# Substitutions in a nanobody against a bacterial DUF1413 domain-containing protein

Target, DUF1413 domain-containing protein: MDKKIESLLNKAIDETKRLPSGTTFRLTRLFEPNYLDQHLNKDERKELEAAYFIAYKNGTIKDIEFKKGYMNNRSEYIKL

Starting nanobody, numbered sequentially along the chain: EVQLVESGGGLVQAGGSLRLSCVASGINVDKDILAWYRQPPGNERDWVATIFGSLIQYADSVKGRFTVSRDNAKNTLYLQMNSLEPEDTATYYCWDFWDDIWGQGTLVTVSS

Modelled complex:
């Protein structure tokens, strides 16, 4: 994993710990508004999203759940 | 427009093997985050595996028995399922993370 992506992943994990219970979010909410779009190209953004999702599935990130969207709502994480 | 079509489900005896396919359009299977999920009868969808480039992660319940692969020329994701158990009985879905699109699913029934 690229060191830039690893650093951003670690920041995202830390920010996840600070979220209040019941918060719904996607990765972008863990950073300053538009930060990821301004600093990552498309491939880097996909790599970070994949790394976060994998960390969630393997138990590295605790106390969140990924909820499938219902009807027209997008799938999002929820802080438990 | 992203579409995912699963196939390859069927009835198989315990200990058997089956390979599922997910044909994609509107995305490239080698450049997007894709996953397999399954929904056992009367239960919620469970994550099975995720693939992005060379990154692959499996659920603990399928590690060593299931293998994800892809054929970029056919734009197809595969799930090779070996040593099947009755608990693997489910409708299997492929899923595209970016567009949040699911296929229609393919039923796998494992008899004892």
């Amino acid at each position: 994993m690229d060191k830039k992506i690893e650093s951003l992943l670690n920041k995202a994990i830390d920010e996840t710990k600070r979220l209040p219970s019941g918060t719904t979010f996607r990765l972008t909410r863990l950073f300053e508004p538009n930060y990821l779009d301004q600093h990552l190209n498309k491939d880097e953004r996909k790599e970070l999203e994949a790394a976060y999702f994998i960390a969630y599935k393997n138990g590295t990130i605790k106390d969140i759940e990924f909820k499938k969207g219902y009807m027209n709502n997008r799938s999002e994480y929820i802080k438990l | 427009e992203v579409q995912l079509v699963e196939s390859g489900g069927g009835l198989v005896q315990a200990g058997g093997s089956l390979r599922l396919s997910c044909v994609a359009s509107g995305i490239n299977v080698d450049k997007d985050i894709l996953a397999w999920y399954r929904q056992p009868p009367g239960n919620e969808r469970d994550w099975v595996a995720t693939i992005f480039g060379s990154l692959i992660q499996y659920a603990d319940s399928v590690k060593g028995r299931f293998t994800v692969s892809r054929d970029n020329a056919k734009n197809t994701l595969y799930l090779q399922m070996n040593s099947l158990e009755p608990e693997d009985t489910a409708t299997y879905y492929c899923w595209d993370f970016w567009d949040d699109i699911w296929g229609q699913g393919t039923l796998v029934t494992v008899s004892s």

All structures and outcomes here are computed predictions, and none has been checked by experiment.

## 1. T50P

The first step replaces T50 in the binder's CDR2. The starting design has no reliable pose, so this threonine has no known partners. The predicted effect is negative, and the variant is no easier to place. Proline may strain the local backbone.

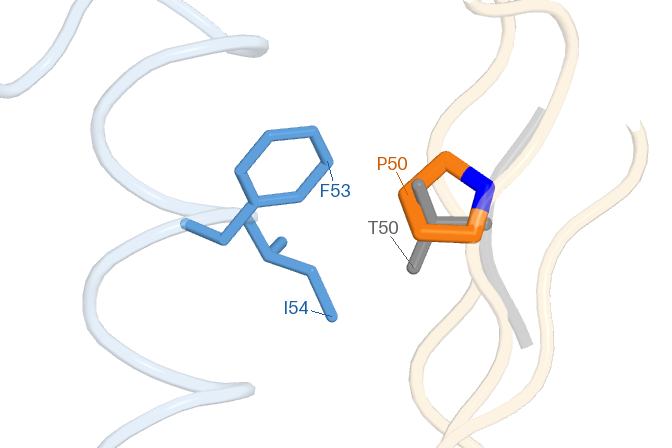
T50P near target F53 and I54, with the old side chain gray, the new one orange and target residues blue. Throughout, dashed lines are the polar contacts of just the one model drawn; the text goes by what most predictions agree on, which may be fewer bonds.

## 2. I33R/T50E/F97L

This step changes one residue in each CDR of the starting design, none with established contacts. Together they have a negative predicted effect. No dependable pose emerges, and the cost cannot be divided among the two new charges and the lost ring.

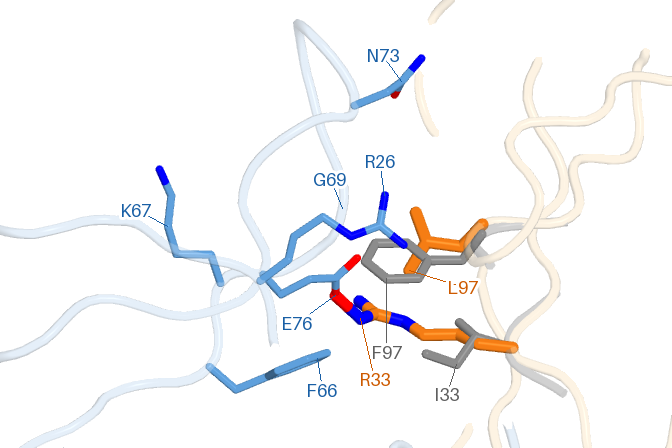
I33R and F97L with target R26, F66, N73 and E76, the old binder overlaid on the new pose.

## 3. F97W

Binder F97 in CDR3, whose partners are still undefined, receives a larger ring. Here the predicted effect is negative. The pose stays uncertain, so contacts offer no explanation.

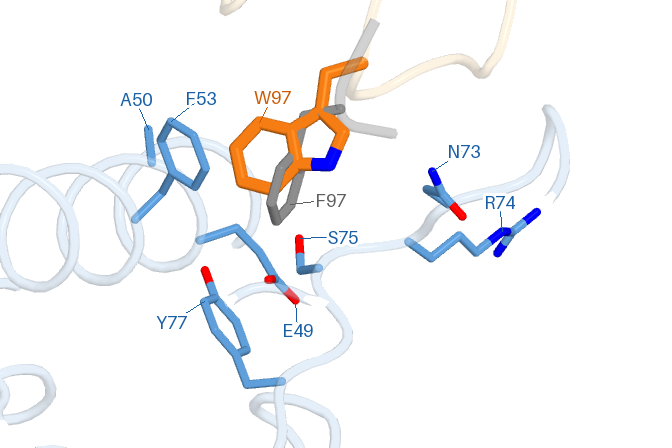
F97W with target E49, F53, S75 and Y77.

## 4. I33S

Serine replaces the binder's I33 in CDR1, also without known contacts. The predicted effect comes out negative, again with no trustworthy pose. Losing hydrophobic surface may be the cost.

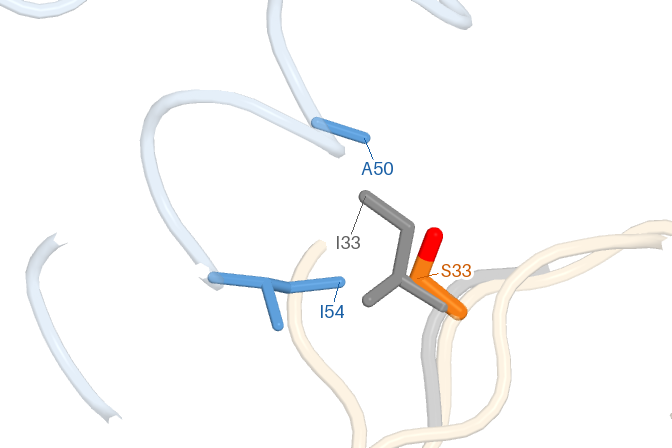
I33S with target A50 and I54, the old binder overlaid on the new pose.

## 5. F52Y/W98F/D99L

Three residues of the still unplaced starting binder change: F52 in CDR2, and W98 and D99 in CDR3. The predicted effect is positive, and this design becomes the running best.

A confident pose appears along a target helix. Binder Y52 hydrogen-bonds to the backbone of target D43 and lies against target K46, E47 and A50. Binder F98 rests on target K46 and E49, while binder L99 only grazes target N73. Aromatic rings plausibly suit the hydrocarbon stems of these charged residues, but no substitution can be credited alone.

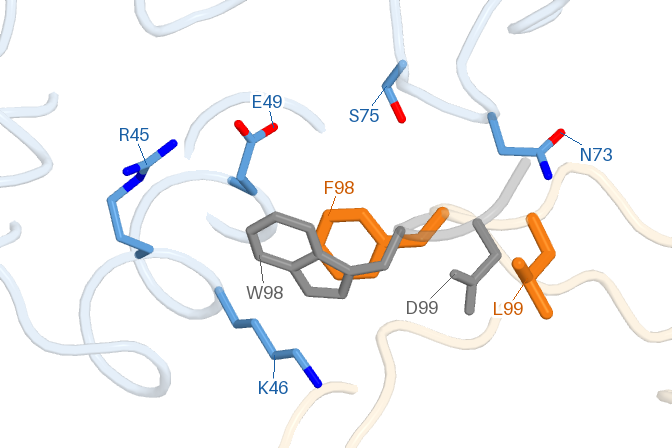
W98F and D99L with target R45, K46, E49 and N73.

## 6. Q57L

In the running best, CDR2 residue Q57 leans on target I54. With leucine there, the predicted effect is neutral, and the substitution is not kept.

Leucine reaches target I54, K57 and N58, and the pose shifts. Binder I33 trades target E49 for F53, binder Y52 trades target K46 for I54, and binder K31 loses its backbone hydrogen bond to target K46. Gains and losses appear to cancel.

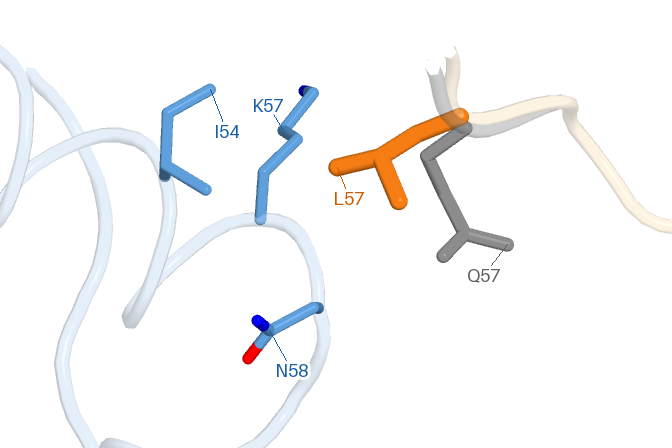
Q57L with target I54, K57 and N58, the old binder overlaid on the new pose.

## 7. Y52L/L55V/F98D

Binder Y52 bonds to target D43 and covers target K46, E47 and A50. Binder L55, in CDR2, meets target I54, and binder F98 meets target K46 and E49. Replacing all three has a strongly negative predicted effect.

The pose becomes unreliable. Two rings and a hydrogen bond go at once, and aspartate may be repelled by target E49, though these causes cannot be separated.

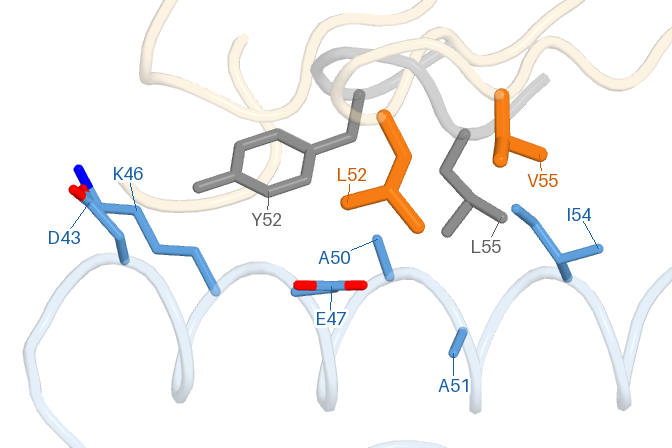
Y52L and L55V with target D43, K46, E47, A50 and I54.

## 8. I33F/F97G/F98M

Before this step, binder I33 touches target E49 and A50, binder F97 touches target F53, F66 and S75, and binder F98 touches target K46 and E49. The combination's predicted effect is sharply negative.

No credible pose remains. Removing both CDR3 phenyl rings could strip away central packing, and the added bulk at binder position 33 might also interfere.

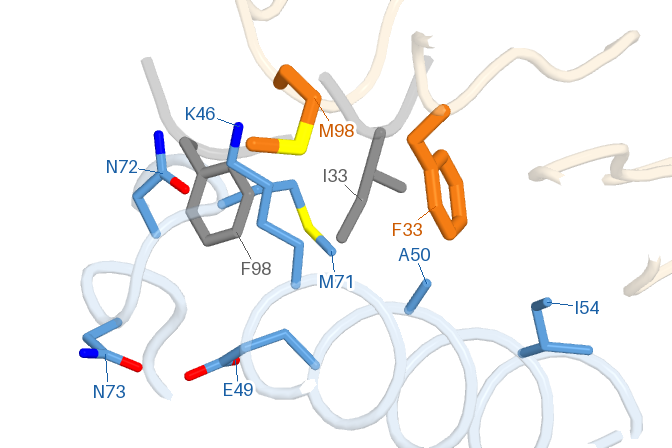
I33F and F98M with target K46, E49, A50 and I54.

## 9. L99F

Binder L99, which just brushes target N73, becomes phenylalanine. This has a negative predicted effect, and the pose is no longer dependable. So light a contact does not explain the loss, although a ring might alter the shape of CDR3.

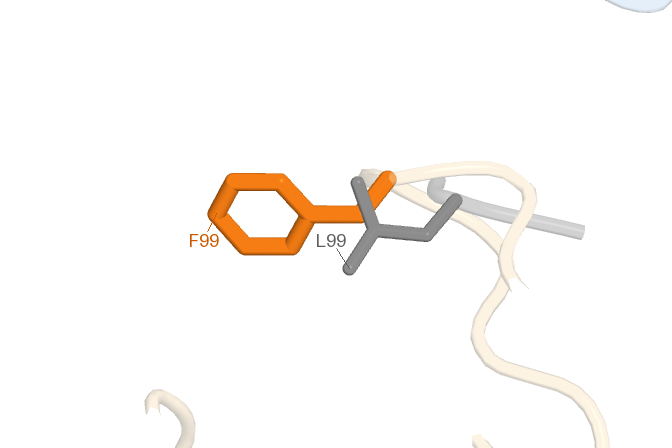
L99F, with no target residue close enough to draw.

## 10. L55I

Binder L55 sits against target I54, and this step swaps it for its isomer. The predicted effect is strongly negative, leaving no reliable pose. Size and hydrophobicity are nearly unchanged, so shape probably matters: isoleucine branches next to the backbone and may fit this turn poorly.

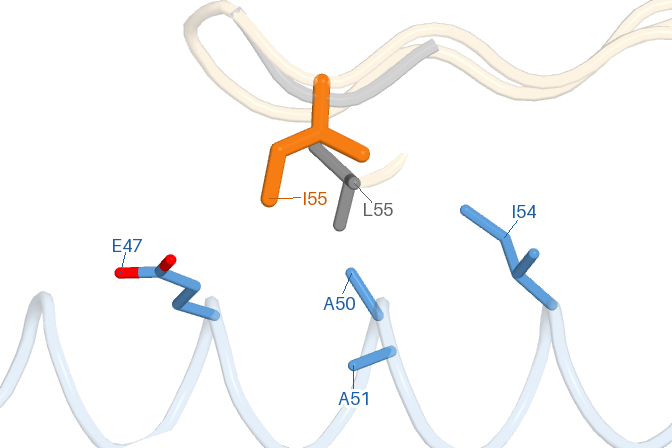
L55I with target E47, A50, A51 and I54, the variant overlaid on the earlier pose.

## 11. Y58A

Binder Y58 in CDR2, which has no persistent contact with the target, is cut back to alanine. A large positive effect is predicted, and Y58A joins the running best.

Alanine makes no lasting contact either, so direct interactions do not account for the gain. An indirect influence on how CDR2 sits is possible.

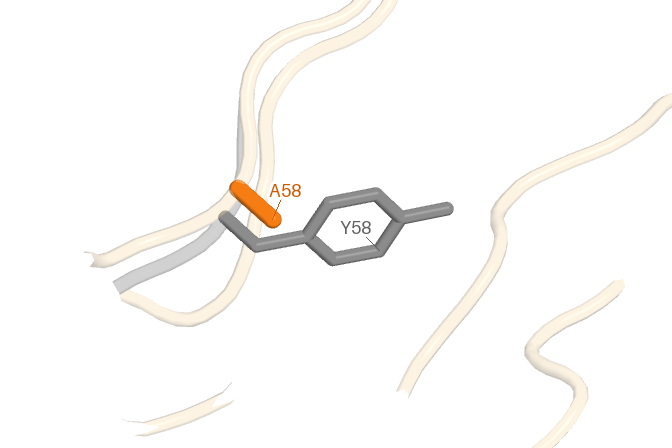
Y58A, with no target residue close enough to draw.

## 12. K31D

Binder K31 in CDR1 hydrogen-bonds through its backbone to target K46. Reversing its charge gives a strongly negative predicted effect.

The binder can no longer be placed with confidence. Aspartate has the same backbone groups, so the side chain presumably matters, perhaps through repulsion from acidic target residues such as D43.

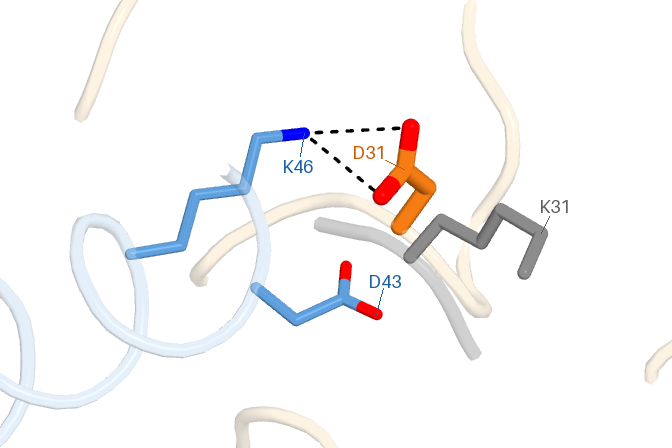
K31D with target D43 and K46.

## 13. Q57G

This step removes the side chain of binder Q57, which rests on target I54. The predicted effect is strongly positive, and Q57G is carried forward in the running best.

Glycine only skims target I54. Since leucine added contacts here without benefit, the gain may come from room for CDR2 to settle against the helix, or from glycine's backbone freedom.

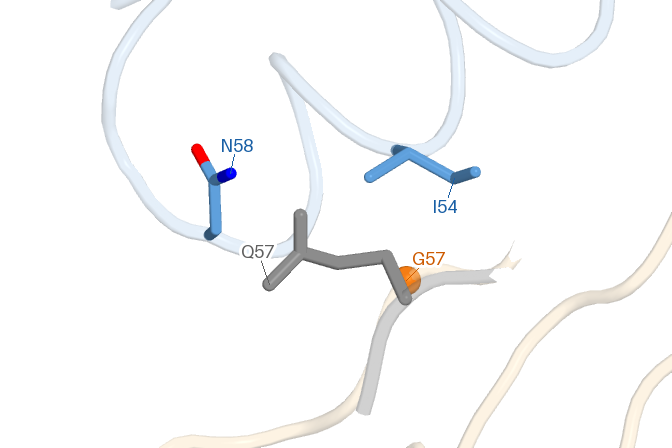
Q57G with target I54 and N58.

## 14. L55W

Binder L55 now nestles against target A50, A51 and I54. For tryptophan in its place, the predicted effect is heavily negative.

The indole lies on target I54, K57 and N58, and the pose moves. Binder K31 loses its bond to target K46, binder I33 leaves target E49, and binder T50 leaves target I54. The ring seems too large for the shallow patch formed by the two alanines.

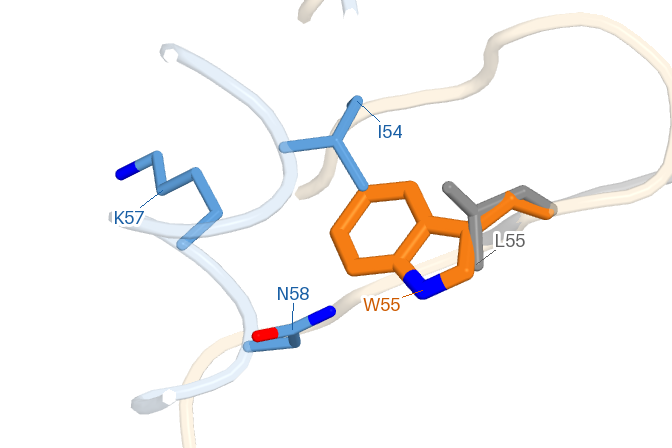
L55W with target I54, K57 and N58, the old binder overlaid on the new pose.

## 15. L55F

The same leucine, on target A50, A51 and I54, becomes phenylalanine. Its predicted effect is negative.

The ring contacts target M1, I5 and E47 instead of the original patch. Taken with isoleucine and tryptophan, this suggests that the site selects leucine's shape, and hydrophobicity alone is not enough.

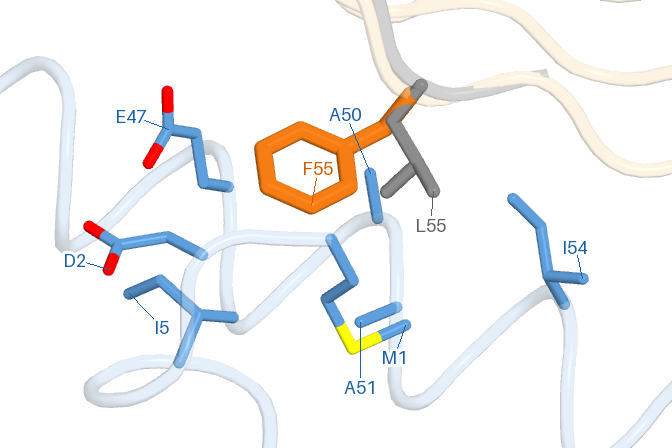
L55F with target M1, I5, E47, A50, A51 and I54.

## 16. F97T

Binder F97 spans target E49, F53, F66 and S75. Substituting threonine produces a large negative predicted effect.

Threonine keeps no stable contact, and binder W95 also loses target F53. The phenyl ring probably anchors an aromatic cluster that a short polar side chain cannot reach. Tryptophan did not help the starting design, so more bulk is unlikely to be the answer.

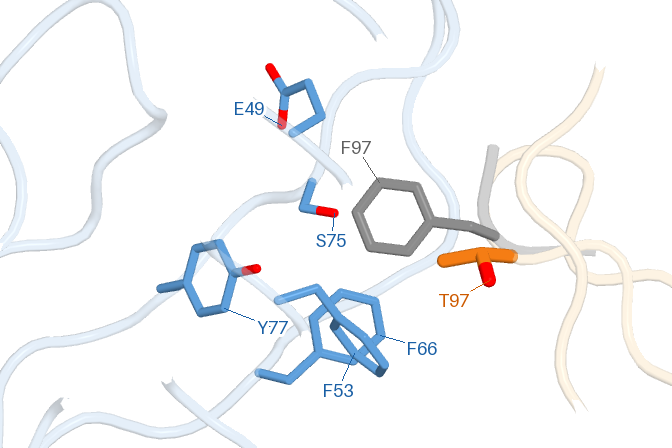
F97T with target E49, F53, F66, S75 and Y77.

## 17. G57S

Binder G57, in faint contact with target I54, gains a small polar side chain. The effect is predicted to be negative.

Serine presses on target I54, while binder Y52 loses its hydrogen bond to target D43. Even this small addition may nudge CDR2 out of position.

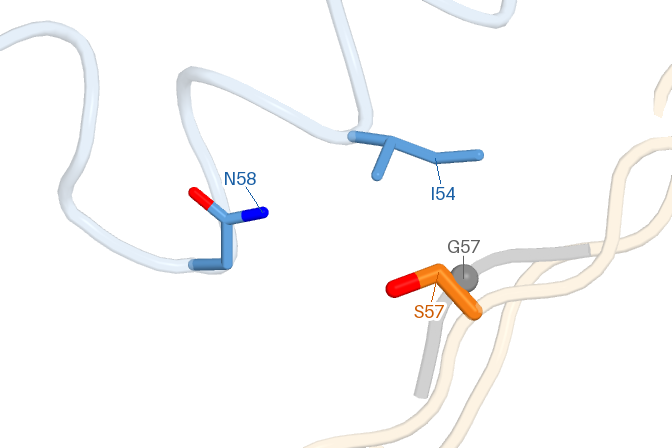
G57S with target I54 and N58.

## 18. Y52W/G57A/F97V

Binder Y52 bonds to target D43 and lies along target K46, E47 and A50. Binder G57 grazes target I54, and binder F97 covers target E49, F53, F66 and S75. Changing all three has a strongly negative predicted effect.

The pose is lost to uncertainty. Removing the tyrosine hydroxyl, adding a methyl at position 57 and shrinking position 97 could each contribute.

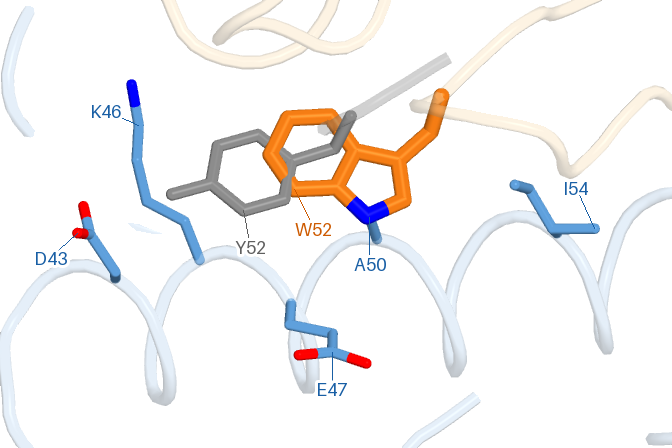
Y52W with target D43, K46, E47, A50 and I54.

## The best design and what the target favors

The best design comes from step 13 and carries F52Y/Q57G/Y58A/W98F/D99L. It has a confident modelled interface and a strongly positive predicted effect relative to the start.

Final sequence: EVQLVESGGGLVQAGGSLRLSCVASGINVDKDILAWYRQPPGNERDWVATIYGSLIGAADSVKGRFTVSRDNAKNTLYLQMNSLEPEDTATYYCWDFFLDIWGQGTLVTVSS

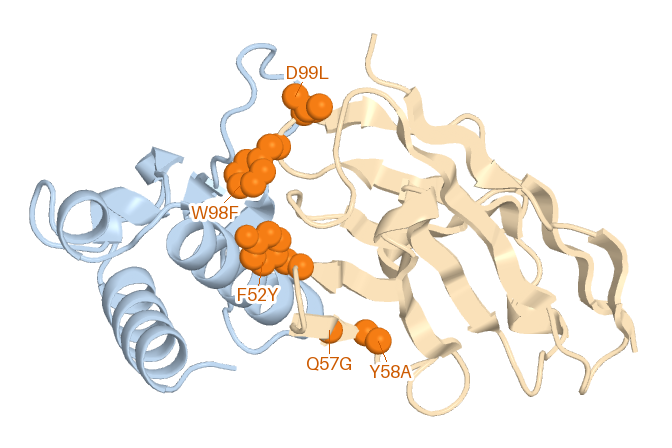
The final complex, with the target pale blue, the binder pale orange and side chains that differ from the start as orange spheres.

The predictions favor a binder that covers the target helix from D43 to K57 and reaches F66 on a neighboring strand. Target F53 and F66 call for aromatic partners, supplied by binder F97 and W95, although W95 was never varied. The patch at target A50, A51 and I54 prefers leucine at binder position 55.

Along the helix's charged stretch, binder Y52 offers a ring and a hydrogen bond to target D43, and binder F98 covers target K46 and E49. Both arrived together with L99, so their separate worth is uncertain. Binder K31 bonds to target K46 through its backbone. Binder I33 adds packing on target E49 and A50, binder T50 on target I54, and framework W47 on target K57.

Small residues are favored at binder positions 57 and 58, glycine and alanine respectively. The predictions argue against aspartate at binder position 31, isoleucine or aromatic rings at 55, even serine at 57, a short side chain at 97, and phenylalanine at 99.